Researcher: The target is 5-formyltetrahydrofolate cyclo-ligase from Glycomyces, possibly just one domain, and the binder is a nanobody.

Target sequence: MHESKRAARRALLEARTAMPGAARAAADVATWKSLRDFLIEAVDEGATVAAYRPFGAEPGSALEPELPERLAVVYRVIVPVLLPDNDLAWERVSGETAQEEPGRPEPEQAGGPPRIEDAAAVIVPGLAVSHDGMRLGRGGGSYDRALARVGPGVPVVALLRDGEFGVEVPAEPHDRPVTGVITPSKGFVSLR

Starting nanobody: QVQLQESGGGLVQAGGSLRLSCAASGRTEDVLIVGWFRKAPGKEREFVAAINLFSGVTYYADSVKGRFAFSRDNAKNTVYLQMNSLKPEDTAVYYCVADYVDPGTDFKEEDFDYWGQGTQVTVSS

Predicted starting complex, target first:
Amino acid sequence: MHESKRAARRALLEARTAMPGAARAAADVATWKSLRDFLIEAVDEGATVAAYRPFGAEPGSALEPELPERLAVVYRVIVPVLLPDNDLAWERVSGETAQEEPGRPEPEQAGGPPRIEDAAAVIVPGLAVSHDGMRLGRGGGSYDRALARVGPGVPVVALLRDGEFGVEVPAEPHDRPVTGVITPSKGFVSLR
Amino acid sequence: QVQLQESGGGLVQAGGSLRLSCAASGRTEDVLIVGWFRKAPGKEREFVAAINLFSGVTYYADSVKGRFAFSRDNAKNTVYLQMNSLKPEDTAVYYCVADYVDPGTDFKEEDFDYWGQGTQVTVSS
Repeated sequence: MHESKRAARRALLEARTAMPGAARAAADVATWKSLRDFLIEAVDEGATVAAYRPFGAEPGSALEPELPERLAVVYRVIVPVLLPDNDLAWERVSGETAQEEPGRPEPEQAGGPPRIEDAAAVIVPGLAVSHDGMRLGRGGGSYDRALARVGPGVPVVALLRDGEFGVEVPAEPHDRPVTGVITPSKGFVSLR
Repeated sequence: QVQLQESGGGLVQAGGSLRLSCAASGRTEDVLIVGWFRKAPGKEREFVAAINLFSGVTYYADSVKGRFAFSRDNAKNTVYLQMNSLKPEDTAVYYCVADYVDPGTDFKEEDFDYWGQGTQVTVSS
């Protein structure tokens, strides 16, 4: 089980890395359009959206500005911070470009650190999603722990490349399925 | 299809320092974890340290905590392991390892598909 998941993850990651740059860029534009359209319908302007900062060849990796900053134009965006125990904390995406002035007191932070429980929508990375919504991640289990804290009825949407939806994914007990996927060619596909 | 090149090994007196380097080449865009294992004579290979290249989170075996530290140069696709306060029991061949997949926090040999050739570290008493 563990070794077969590792082999599947490696193969999927190698396929993504082999994708030509122009194809990656086109896929990311199509994915962005579908994500934007989904969020307009799913959540209010200013709502908290949990998203991710693309790593390597992940969906969104060819976007400029980066995916979290694009979303932050409209939404309150939080992104994960990996902890040493592989759990996730969350931080707000800073869009502020104001320079700190010497001697001016910093405003007090209100409300404590951001939490995924506050999200009105959750946008997740993944390598594959099965037809029943089971997500194959990059290992470590961090998103599975974080998704357990997401409220009922909150959309959880994985961003994928074409061919990555409908792949069989072994489920663990208590794994939370995603509620939808976005692929470049099909756009948003609801799973619930 | 990742190649790893170690350097920086050598002979040092107990209490001394060395800095190991691991340079990655090939299909490195999705390399997520880089680490070190070591093989001492008469012992099994053992985990030494790892770094998640996306998050910057580092992990150390208990035997090296507080003495070994990572740093990196992203422009050169290179990580460094600073080894301070070296002891004779640190004598080993040190292998750079890498993988695309997050192995969690329990690092085993089988979690890493890519291995360097090894660099000898010898700590004399």

What is the site like?

Modeller: It is rich in arginine. Target helices supply Arg6, Arg9, Arg10, Leu13, Thr17 and Arg24, strands supply Leu82 and Asn86, and loops add Phe55, Ala57 and Arg138 to Gly140. Numbering is sequential along each chain, without an antibody scheme. All structures and effects on binding are computed, not measured.

Researcher: The starting nanobody is the current lead. What does p.Val101Ile + p.Asp102Gln do in CDR3?

Modeller: It is predicted to be harmful. Binder Ile101 gains contact with target Leu13 and Arg138, but Gln102 only grazes the loop where aspartate made backbone hydrogen bonds to target Arg138 and Gly140. That loss may outweigh the added packing.

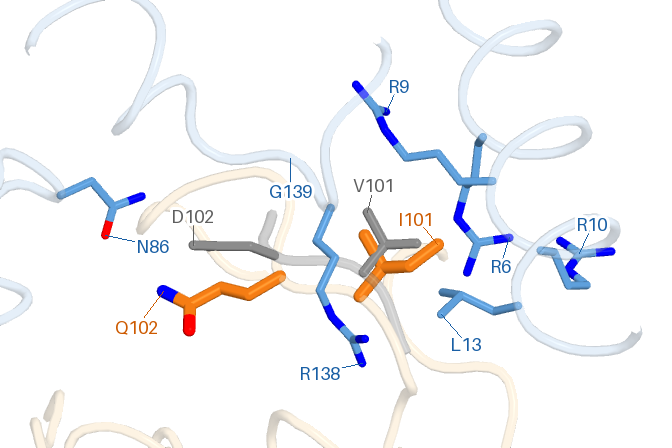
Mutations p.Val101Ile + p.Asp102Gln near target Arg9, Leu13 and Arg138, with old side chains gray, new ones orange and target residues blue. Here and below, any dashes link polar atoms that lie close in one sampled model; the text follows the consensus of the predictions, so the two can differ.

Researcher: And p.Leu32His + p.Thr105Pro?

Modeller: The predicted effect is strongly negative, with no reliable binding mode. In the lead, CDR1's Leu32 rests against target Phe55 and Arg138, and CDR3's Thr105 against target Asp85 and Asn86. Histidine is more polar and proline constrains the backbone, so either could be responsible.

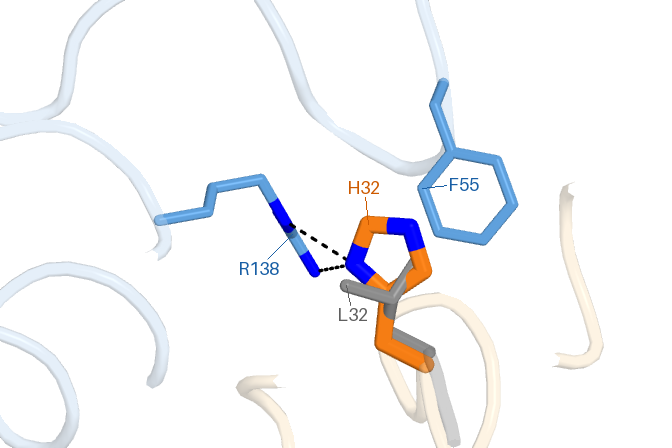
Mutation p.Leu32His beside target Phe55 and Arg138.

Researcher: What about p.Asp30Tyr + p.Tyr100Arg?

Modeller: This is predicted to impair binding severely, and the nanobody cannot be placed with confidence. Binder Asp30 had hydrogen-bonded to target Thr17 and Ala57 and paired with Arg138, so tyrosine may be too bulky there. Binder Arg100 would also bring positive charge near target Arg10.

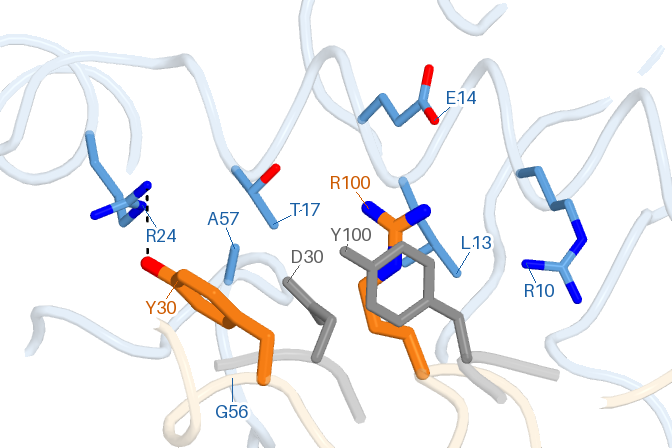
Mutations p.Asp30Tyr + p.Tyr100Arg near target Arg10, Leu13, Thr17 and Ala57.

Researcher: How does p.Val31Lys + p.Phe54Met + p.Thr105Asn fare?

Modeller: It is predicted to be very harmful. Binder Val31 had only brushed target Phe55, while Phe54, in CDR2, lay against target Arg53 and Phe55. Added positive charge or altered packing at binder position 105 might matter, but no trustworthy structure emerges to show it.

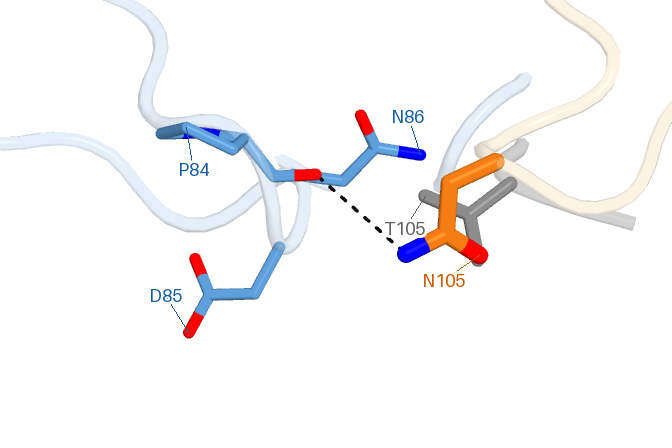
Mutation p.Thr105Asn beside target Pro84, Asp85 and Asn86.

Researcher: What happens with p.Asp102Glu + p.Asp111Asn?

Modeller: The predicted effect is negative. Binder Asn111 keeps the backbone hydrogen bond to target Arg6. Glu102 retains its charge but loses hydrogen bonds to target Asn86 and Gly140, and binder Thr105 comes away too. The longer side chain may fit this pocket poorly.

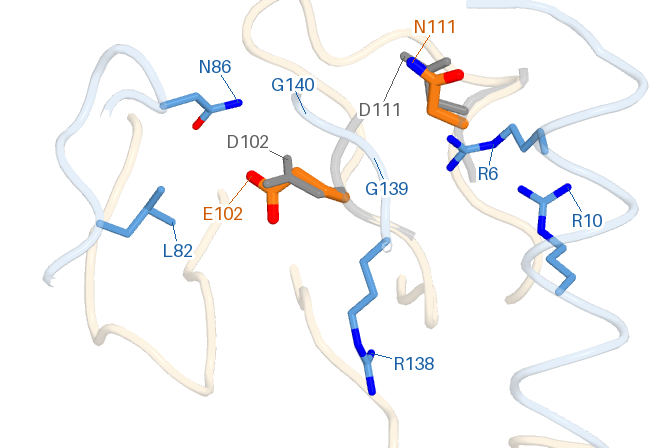
Mutations p.Asp102Glu + p.Asp111Asn near target Arg6, Asn86 and Gly140.

Researcher: And p.Leu32Val + p.Thr105Trp?

Modeller: Binding is predicted to be greatly impaired, and the arrangement of the complex becomes uncertain. Valine may fall short of target Phe55 and Arg138, or tryptophan may crowd target Asp85 and Asn86. The trial cannot separate them.

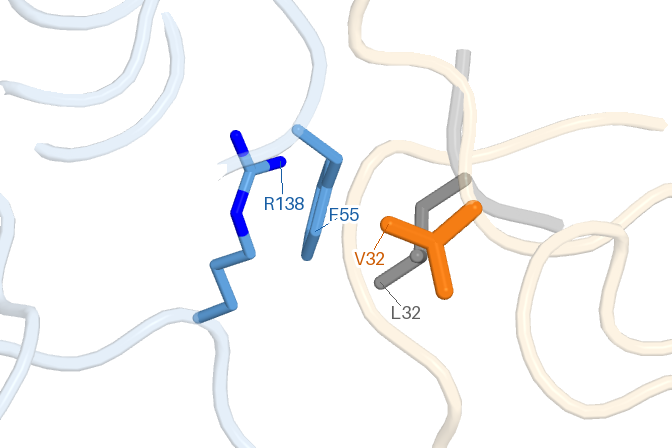
Mutation p.Leu32Val beside target Phe55 and Arg138.

Researcher: What does p.Asp30Glu + p.Asp102Tyr + p.Thr105Ser do?

Modeller: It is predicted to be harmful. Binder Glu30 keeps the salt bridge to target Arg138 but loses the hydrogen bond to Thr17. Binder Tyr102 gives up the backbone bond to target Gly140, and Ser105, lacking threonine's methyl, makes no lasting contact. Any of these could contribute.

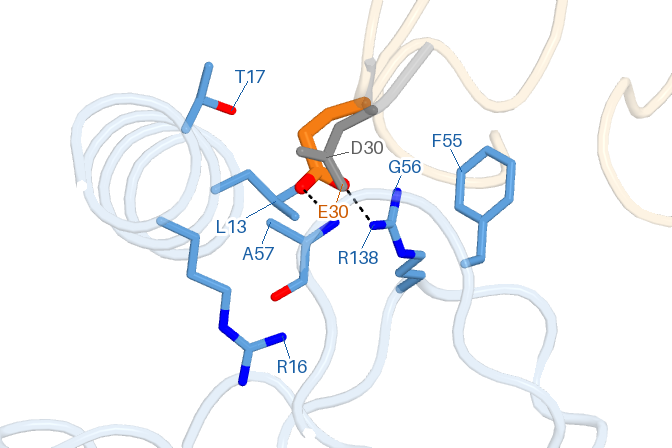
Mutation p.Asp30Glu near target Leu13, Thr17, Ala57 and Arg138.

Researcher: What about p.Asp111Ile + p.Asp113Ser in CDR3?

Modeller: This is predicted to be harmless but no gain, so the lead stays. Binder Ile111 hardly reaches target Arg6, and Ser113 trades salt bridges with target Arg6 and Arg10 for a hydrogen bond to Arg10. Those ion pairs seem dispensable, perhaps because water competes for them.

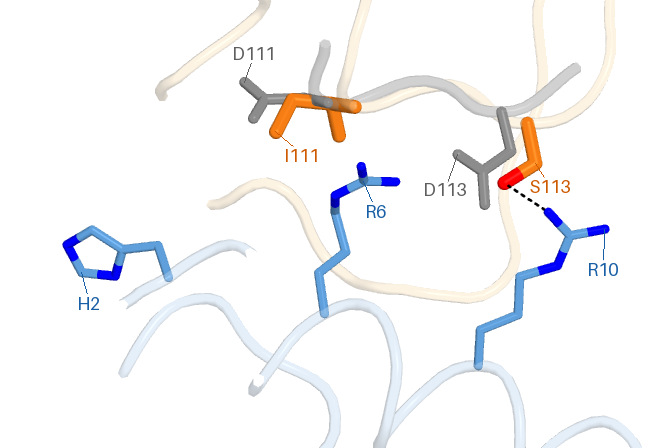
Mutations p.Asp111Ile + p.Asp113Ser near target Arg6 and Arg10.

Researcher: How does p.Ser55Ala + p.Tyr100Glu fare?

Modeller: The predicted effect is positive, and both mutations enter the current lead. Binder Ala55 touches target Leu82 as serine did, offering a less polar partner. Binder Glu100 loses tyrosine's packing on target Arg10, Leu13 and Glu14 but keeps the backbone bond to Arg138. Its charge may suit this basic site, though the contacts don't explain the gain.

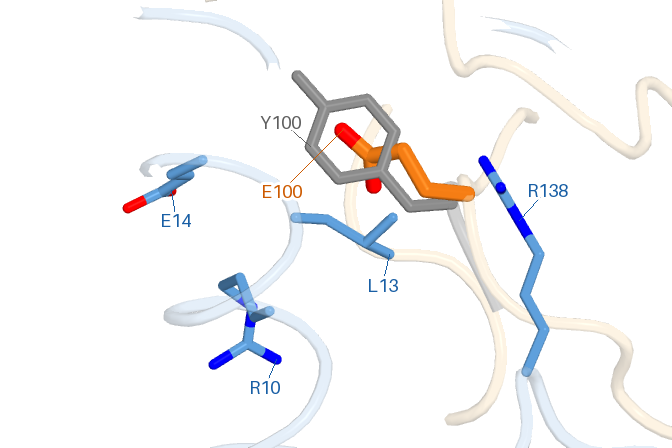
Mutation p.Tyr100Glu near target Arg10, Leu13, Glu14 and Arg138.

Researcher: And p.Phe54Val + p.Asp113Glu on that lead?

Modeller: It is predicted to impair binding. Binder Val54 still touches target Phe55 but no longer Arg53, while Glu113 preserves the salt bridges to target Arg6 and Arg10. These modest changes leave the cause unclear.

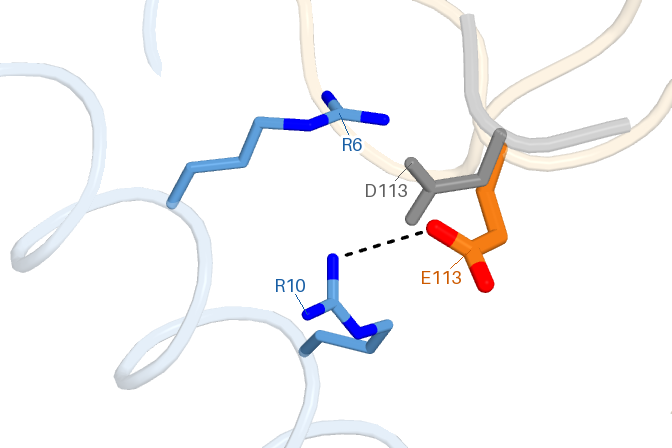
Mutation p.Asp113Glu beside target Arg6 and Arg10.

Researcher: What happens with p.Phe54Ala + p.Glu100Met?

Modeller: It is predicted to be helpful, and becomes the current lead. Binder Met100 restores packing against target Arg10, Leu13 and Glu14, plausibly because its flexible, nonpolar chain settles along the helix. Binder Ala54 keeps only target Phe55, as valine did, so contact with Arg53 appears unnecessary.

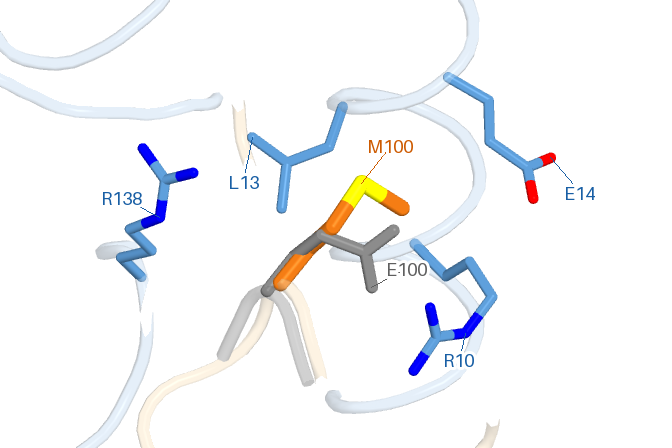
Mutation p.Glu100Met near target Arg10, Leu13, Glu14 and Arg138.

Researcher: What about p.Met100Tyr + p.Asp102Ala?

Modeller: The predicted effect is negative. Binder Tyr100 loses methionine's helix packing, although tyrosine packed there originally. Binder Ala102 keeps the backbone bonds to target Arg138 and Gly140 but stops packing on Gly140. Those bonds alone apparently cannot preserve the fit.

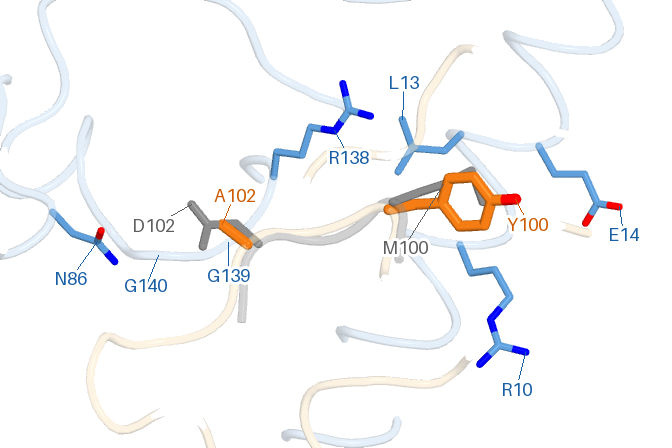
Mutations p.Met100Tyr + p.Asp102Ala near target Leu13, Arg138 and Gly140.

Researcher: How does p.Asp30Asn + p.Ala54Glu + p.Val101Gln fare?

Modeller: It is predicted to improve binding, and all are carried into the current lead. Binder Asn30 keeps the hydrogen bonds to target Thr17 and Ala57 but releases Arg138, which now forms a salt bridge with binder Glu54, despite the like charge of target Glu58 nearby. Where valine only packed on target Arg9, Gln101 also hydrogen-bonds to it and to the Arg6 backbone. The mutations may cooperate, and none can be credited alone.

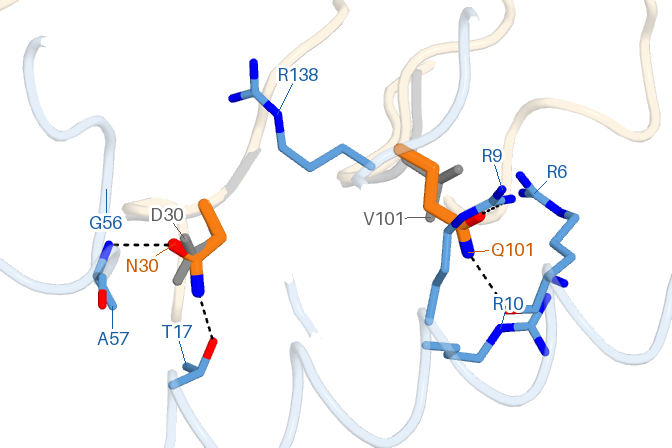
Mutations p.Asp30Asn + p.Val101Gln near target Arg6, Arg9, Thr17 and Ala57.

Researcher: And p.Glu54Phe + p.Pro103Ser?

Modeller: This is predicted to be harmful. Binder Phe54 regains target Arg53 but gives up the salt bridge to Arg138, which may matter more now that binder position 30 is neutral. Neither residue at binder position 103 steadily touches the target, though losing proline could loosen CDR3.

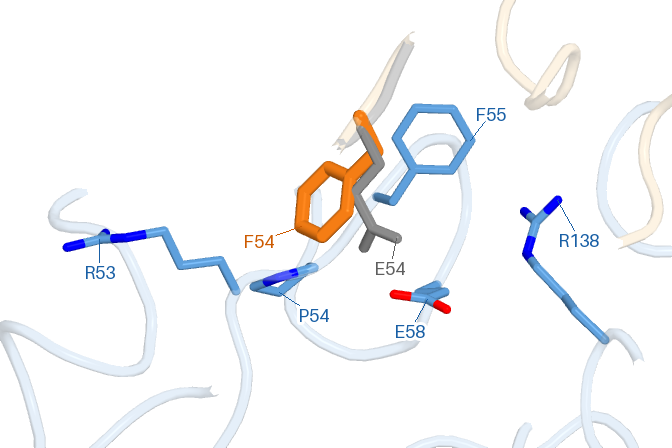
Mutation p.Glu54Phe near target Arg53, Phe55, Glu58 and Arg138.

Researcher: What does p.Leu32Tyr + p.Gly104Leu do?

Modeller: It is predicted to impair binding. Binder Tyr32 packs on target Phe55 and Arg138 like leucine, and Leu104, like glycine, only skims the target. However, binder Glu54 loses its salt bridge and Asp102 its hydrogen bond to target Asn86, suggesting that the extra bulk disturbs its neighbours.

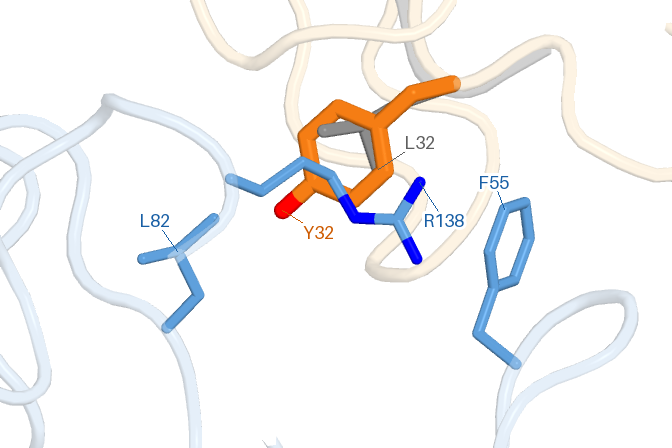
Mutation p.Leu32Tyr near target Phe55, Leu82 and Arg138.

Researcher: Which design is best overall?

Modeller: The one carrying p.Asp30Asn + p.Phe54Glu + p.Ser55Ala + p.Tyr100Met + p.Val101Gln. It is predicted to bind far better than the start, with a confidently modelled interface.

Final nanobody: QVQLQESGGGLVQAGGSLRLSCAASGRTENVLIVGWFRKAPGKEREFVAAINLEAGVTYYADSVKGRFAFSRDNAKNTVYLQMNSLKPEDTAVYYCVADMQDPGTDFKEEDFDYWGQGTQVTVSS

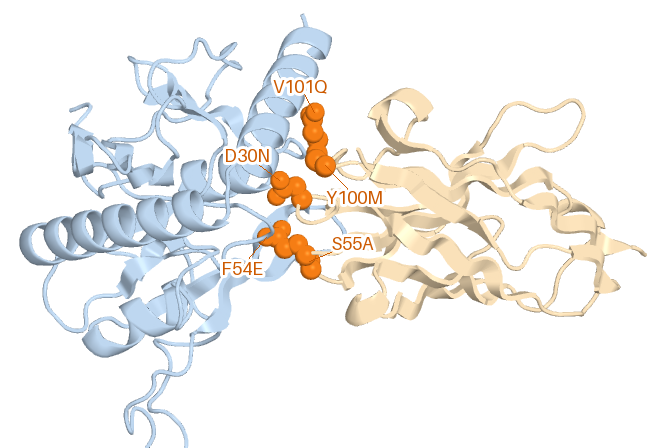
The whole final complex, with the target pale blue, the binder pale orange and side chains that differ from the start as orange spheres.

Researcher: So what does this target want from a binder?

Modeller: The predictions favor an acidic partner for target Arg138, supplied here by binder Glu54, and a short polar residue at binder position 30 for target Thr17 and Ala57. Along the target helix, they favor flexible, nonpolar Met100 against Leu13 and hydrogen-bonding Gln101 against Arg6 and Arg9. Small, nonpolar Ala55 suits target Leu82.

They also favor keeping binder Leu32 against target Phe55, Asp102 against target Asn86 and the glycine loop, and Thr105 against target Asp85 and Asn86. Every trial replacing one of these fares worse, though always alongside other mutations. The acids at binder positions 111 and 113 look negotiable. The predictions argue against extra bulk at binder positions 30, 32 and 102 and, more tentatively, against bringing positive charge to this arginine-rich site.